A leucine on the exposed face of a helix sits at the centre of this site on the DNA N-6-adenine-methyltransferase of Haemophilus phage HP1. Other hydrophobic side chains surround it, bordered by charged residues and a loop near the C-terminus. The binder is a nanobody.

Target sequence: MMTKSNTKKSDKDLWATPWWVFHYAEQYFNIKFDLDTCAMEHNTKVKNFITPEQNTLTADWQGRYCWMNPPYSNPLPFVLRAISQSVLHNKTVVMLLNVDGSTKWFDMCVRNAKEIVYITNSRIPFINNETGEETDQNNKPQMLVLFEPKAPYGSLKSSYVSLHEMKEKGMLQ

Starting nanobody: QLQLQESGPGLVKPSETLSLTCTVSGGSISSDAYIWGWIRQPPGKGLEWIGHILFLDYIFYEPSLENRVTISVDTSKNQFSLKLSSVTAADTAVYYCARYDLYSRSDHRGQGTLVTVSS

Computed backbone of the complex, before any changes:
């Protein structure tokens, strides 16, 4: 049964991460994700997920290895949520975010992440949840951000993967 | 030298509201480098986070308590507070206010205050 919404569309309703991005993250970080923190039933990457109505900023995160592709209109509270879940509740969190180096939330990623993987040489073609088609309208590069519970100060590793390589590796089984 | 001090009533009746204040000295609560929050330790149990504050504007609560808990900030007094409504005996605990330093990955706690929920 579909529930009709009469509110304006948001990132949560329009765009999904391609599966090969998610699979690349699992392979690269050697993680089996057990929670998708920002998903709906039709686009979740993990069976166990938190919906917009449940609200990942307030809901209990019932997982140890968490995937997070948050809304991009205001990423700061989601970055802070991921950091606090990692450092206070012993969770490993991988976020998919735009690269925007002058923002406060990017600064928080740099200070608190164990690793940032920059995606180079193109941009992720996010999937329109209504049509199933890839978009070519993504005008910002993306990064994967790894938060681990006990990453020491100054432990940040910056890594790079071309989009082509990410897709090739993420499509392998 | 940073000091956190809990204050408030040590005895609260069932169904009433538990109210505590943390007074911070030797540092400012206005910072994005710290998480400020409340922790409790029920008798015979481990420490439990109740909720915490980032950027003064972002307050996160433990889900099991979210419908009963309010954390607020008074920057003019360099204080933050806890209210926990509809208390039961299960809410009897030592309550601590705390600061977690995101930069150094270390925490500081107050000395704690015992709050007993009893008729």
């Amino acid at each position: 049964m579909m529930t009709k919404s009469n509110t304006k569309k948001s990132d949560k309703d329009l765009w999904a991460t391609p599966w090969w991005v998610f699979h690349y993250a699992e392979q690269y970080f050697n993680i089996k994700f057990d929670l998708d923190t920002c998903a709906m039933e039709h686009n979740t990457k993990v069976k166990n997920f938190i919906t917009p109505e449940q609200n990942t900023l307030t809901a209990d995160w019932q997982g140890r290895y968490c995937w997070m592709n948050p809304p991009y209109s205001n990423p700061l509270p989601f970055v802070l949520r991921a950091i606090s879940q990692s450092v206070l509740h012993n969770k490993t969190v991988v976020m998919l975010l735009n690269v925007d180096g002058s923002t406060k939330w990017f600064d928080m990623c740099v200070r608190n992440a164990k690793e940032i993987v920059y995606i180079t040489n193109s941009r992720i073609p996010f999937i329109n949840n209504e049509t199933g088609e890839e978009t070519d309208q993504n005008n910002k590069p993306q990064m994967l951000v790894l938060f681990e519970p006990k990453a020491p100060y100054g432990s940040l590793k910056s890594s790079y993967v071309s989009l082509h390589e990410m897709k090739e590796k993420g499509m392998l089984q | 030298q940073l000091q956190l001090q809990e204050s408030g009533p040590g005895l609260v009746k069932p169904s009433e509201t538990l109210s505590l204040t943390c007074t911070v000295s030797g540092g400012s609560i206005s910072s994005d480098a710290y998480i400020w929050g409340w922790i409790r330790q029920p008798p015979g149990k481990g420490l439990e986070w109740i909720g915490h504050i980032l950027f003064l504007d972002y307050i996160f609560y433990e889900p099991s308590l979210e419908n009963r808990v309010t954390i607020s900030v008074d920057t003019s007094k360099n204080q933050f507070s806890l209210k926990l409504s509809s208390v039961t005996a299960a809410d009897t605990a030592v309550y601590y206010c705390a600061r977690y330093d995101l930069y150094s990955r270390s925490d500081h706690r107050g000395q704690g205050t015992l709050v007993t929920v009893s008729s």

At the start, the nanobody's CDR2 covers that leucine, target L80, while CDR3 reaches target V87, L88 and the loop around A151. All structures and binding changes here are computed predictions, with none measured experimentally.

## Variant 1: positions 100 and 105

Y100→I + R105→L is predicted to weaken binding greatly. In the starting design, binder Y100 rests against target V87 and L88, and binder R105 hydrogen-bonds to the target backbone at N112 and A151. Leucine's side chain cannot make such bonds, but without a reliable model of the complex, the loss cannot be traced to either substitution.

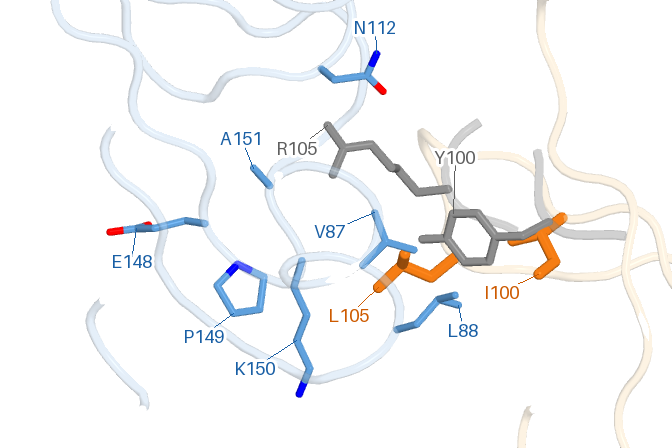
Y100→I + R105→L, with old side chains in gray, new ones in orange, and target residues including V87, L88, N112 and A151 in blue. The close-ups each come from a single predicted structure, whose polar contacts are dashed; some don't hold up in repeat predictions, and the text doesn't count them.

## Variant 2: positions 54 and 57

L54→I + D57→E is predicted to strengthen binding and becomes the current lead. Binder residue 54 touches target L80 before and after, while residue 57 has no lasting contact in either form. Elsewhere, binder W49 gains a hydrogen bond to the target backbone at L88, as does binder R105 at R111 and A113. The benefit may come indirectly, from how the nanobody sits.

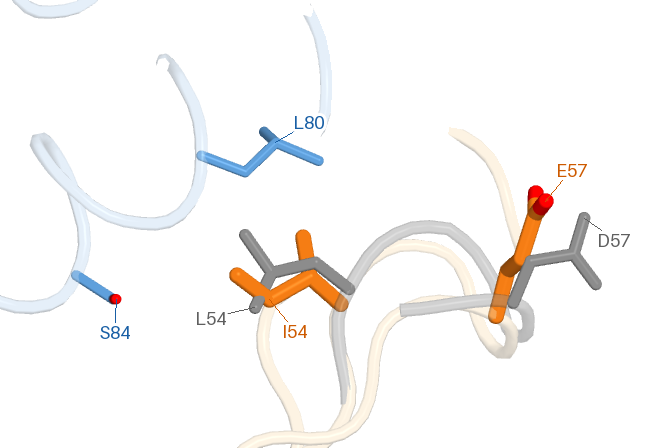
L54→I + D57→E, shown with target L80 and S84.

## Variant 3: positions 54 and 105

With I54→Y + R105→Q, predicted binding weakens sharply, so the current lead stays. The tyrosine keeps target L80 and adds M108. The glutamine trades arginine's hydrogen bonds to the target backbone at R111, A113, A151 and P152 for a bond at K150. Losing that network is a plausible cause, although the bulkier residue 54 may contribute.

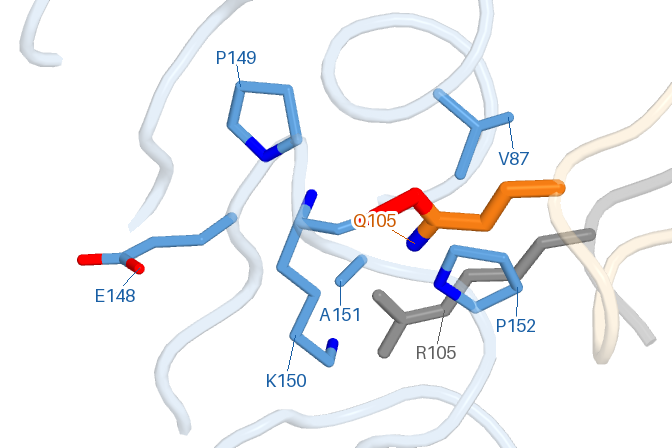
R105→Q beside target V87 and the loop from E148 to P152.

## Variant 4: position 103

Y103→R strengthens predicted binding and is carried forward. In the current lead, the tyrosine hydrogen-bonds to target D107 and lies against M108 and R111. The arginine instead meets target Y153, and the nanobody shifts, bringing binder F60, Y100 and L102 against target L80, L88 and Y153, respectively. The gain may owe more to this repacking than to the added charge.

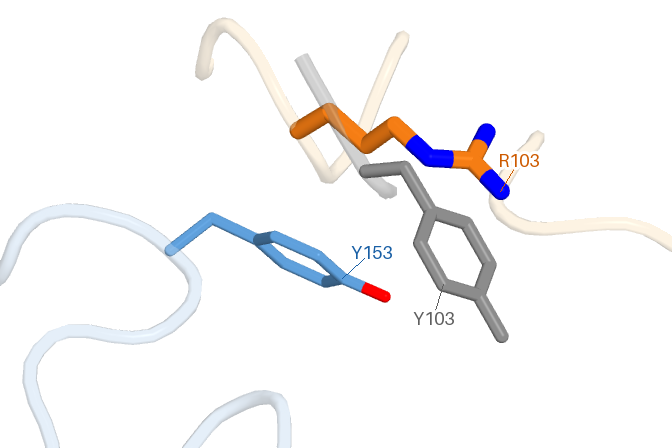
Y103→R next to target Y153.

## Variant 5: positions 60 and 102

F60→I + L102→F is predicted to weaken binding severely and is dropped. In the current lead, binder F60 spans target L57, L80 and R81, while binder L102 touches target V87 and Y153. The variant cannot be placed with confidence. Both positions remain hydrophobic, which suggests that shape matters at one or both.

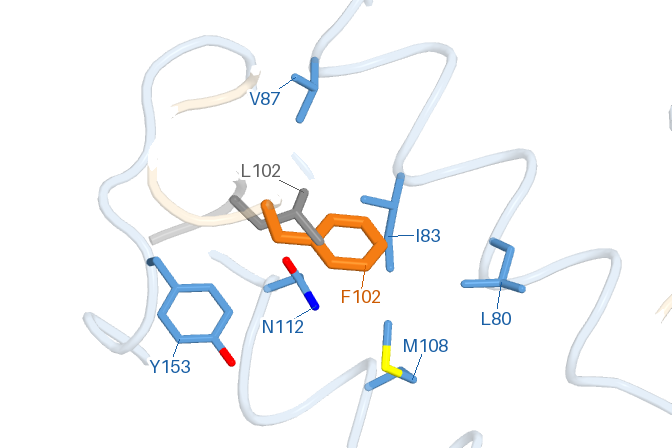
L102→F among target residues including V87, M108 and Y153.

## Variant 6: position 105

On its own, R105→L weakens predicted binding, leaving the current lead in place. Arginine's hydrogen bond to the backbone of target A151 disappears. The leucine settles against target K150 and Y153 and bonds to Y153 through its own backbone. These contacts apparently do not replace a long side chain that can donate hydrogen bonds to the loop's carbonyls.

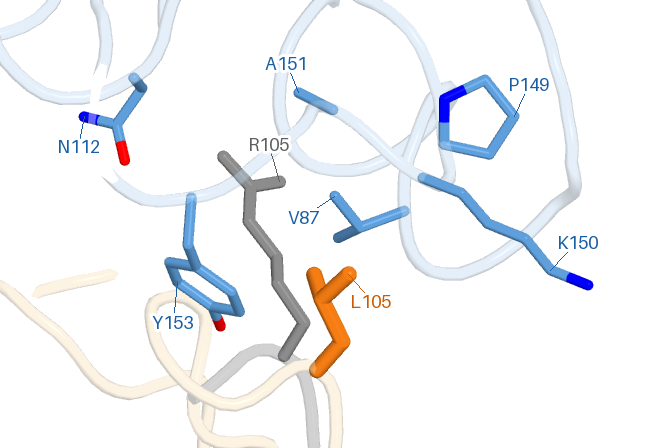
R105→L with target K150, A151, Y153 and their neighbours.

## Variant 7: positions 52 and 103

H52→L + R103→Y is predicted to weaken binding and is not kept. Leucine at 52 retains contact with target L88 but loses histidine's hydrogen bond and packing with S84. The tyrosine returns to target D107, M108 and R111, and the nanobody shifts, parting binder Y100 from target L88. Reversing variant 4 probably explains at least some of the loss.

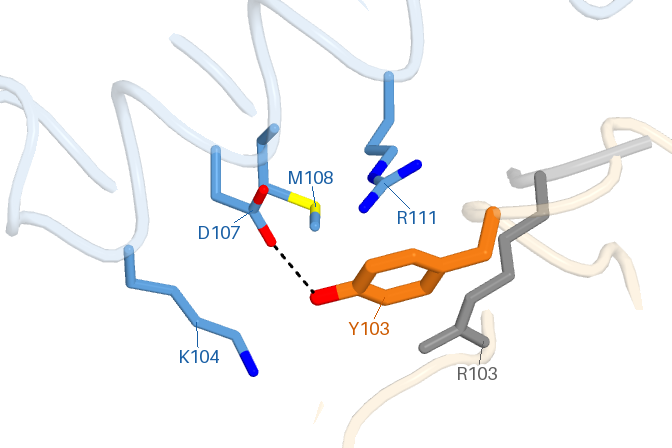
R103→Y near target K104, D107, M108 and R111.

## Variant 8: positions 100 and 103

Y100→W + R103→Y brings a large predicted weakening, and the current lead stands. Tryptophan keeps target L88 but loses V87, while residue 103 touches target R111 as well as Y153. The nanobody moves, and binder F60 leaves target L80. The larger ring may fit poorly, though its effect is mixed with the reversal at 103.

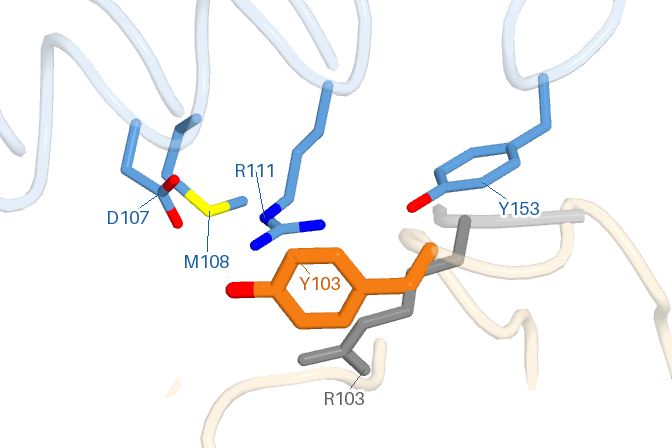
R103→Y with target D107, M108, R111 and Y153.

## Variant 9: positions 60 and 102

F60→T + L102→D is set aside, as it is predicted to weaken binding greatly. No dependable complex emerges. Threonine probably covers less of target L57, L80 and R81 than phenylalanine does, and aspartate puts a charge where leucine meets target V87 and Y153. Either could be costly.

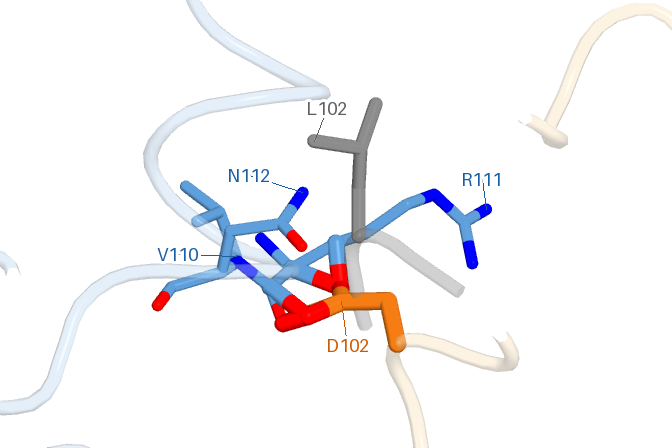
L102→D, drawn with target V110, R111 and N112.

## Variant 10: positions 52 and 60

For H52→N + F60→M, predicted binding is much weaker, and neither substitution is kept. The pair removes the rings that face target S84 and L88 on one side and L57, L80 and R81 on the other. Rigid, flat side chains may suit this surface, but the modelled complex is too uncertain to show new contacts.

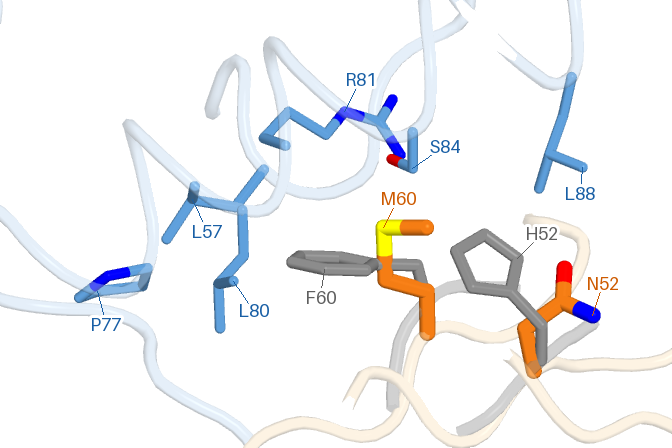
H52→N + F60→M over target residues including L57, L80, R81, S84 and L88.

## Variant 11: positions 52 and 103

H52→L + R103→V is predicted to weaken binding heavily, so the current lead is unchanged. Leucine cannot reproduce histidine's hydrogen bond to target S84, and valine may be too short to reach target Y153. The loss exceeds that of variant 7, suggesting that valine suits 103 less than tyrosine in this setting, but there is no trustworthy structure to explain why.

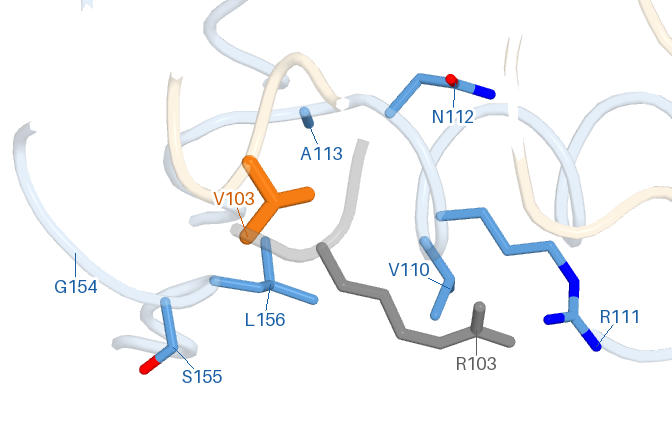
R103→V with the target stretches V110 to A113 and G154 to L156.

## Variant 12: positions 55 and 56

F55→L + L56→V strengthens predicted binding and becomes the current lead. Where phenylalanine touches target L80 and M108, leucine also reaches L76 and K104. Binder residue 56 makes no steady contact before or after. Binder D32 gains a salt bridge to target K104, though it also nears the like-charged D107. A better fit at 55 is the likeliest explanation, but neither substitution is tested alone.

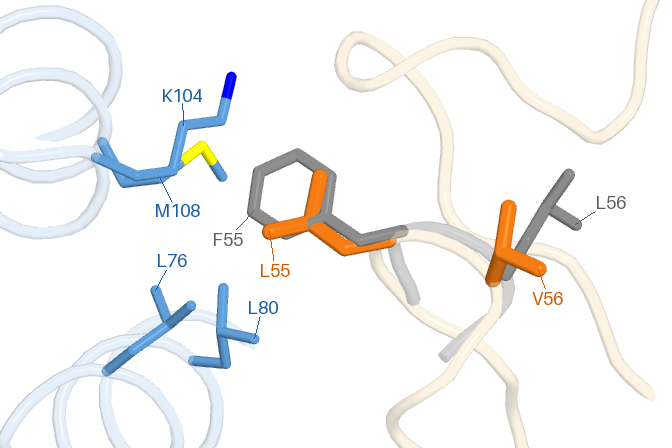
F55→L + L56→V beside target L76, L80, K104 and M108.

## Variant 13: positions 33 and 56

A33→N + V56→L leaves predicted binding about the same and is not adopted. Unlike alanine, the asparagine reaches target Y153 and hydrogen-bonds to it, while residue 56 stays off the interface. Binder D32 loses its salt bridge and binder L55 loses target L76, so gains and losses may cancel.

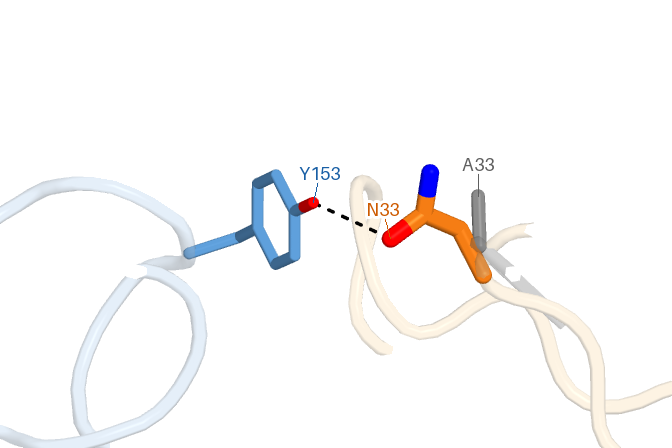
A33→N next to target Y153.

## Variant 14: positions 52 and 58

H52→F + Y58→F makes little difference to predicted binding, and the current lead is retained. Phenylalanine at 52 covers target S84 and L88 without histidine's hydrogen bond, and at 58 it keeps tyrosine's contacts with target L76, P77 and L80. Ring packing therefore seems more important than the polar groups at these positions.

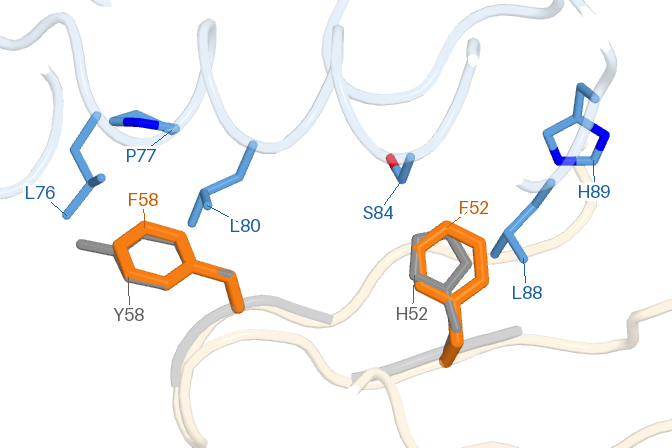
H52→F + Y58→F with target L76, P77, L80, S84, L88 and H89.

## The resulting design

The best design is variant 12, which carries L54→I + F55→L + L56→V + D57→E + Y103→R and is predicted to bind far more strongly than the starting nanobody.

Final sequence: QLQLQESGPGLVKPSETLSLTCTVSGGSISSDAYIWGWIRQPPGKGLEWIGHIILVEYIFYEPSLENRVTISVDTSKNQFSLKLSSVTAADTAVYYCARYDLRSRSDHRGQGTLVTVSS

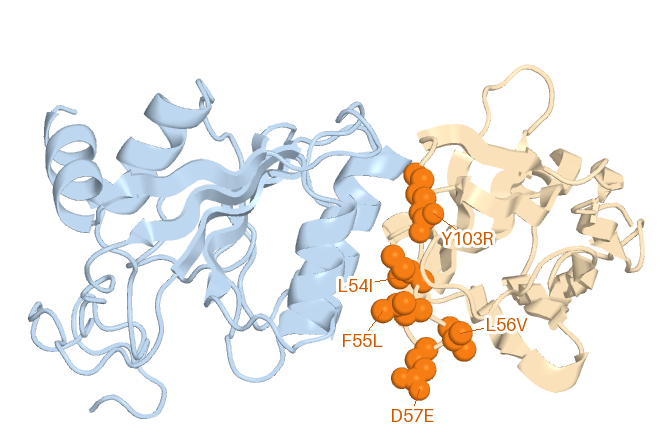
The final complex, with the target in pale blue, the binder in pale orange and side chains that differ from the start as orange spheres.

## What the target wants

The predictions favor close hydrophobic coverage of target L76, L80, V87 and L88. On the binder, that means branched aliphatic side chains at 54 and 55 and rings at 52, 58, 60 and 100, with I35 and W49 also meeting target L88. Most of these preferences are inferred from paired substitutions. The evidence is cleaner in CDR3, where arginine is favored over tyrosine at 103, apparently through how the nanobody sits, and over leucine at 105, where it hydrogen-bonds to the target backbone.

The predictions argue against replacing either arginine. They also disfavor the combinations that remove the ring at binder 52 or 60, put phenylalanine or aspartate at 102, or exchange Y100 for isoleucine or tryptophan.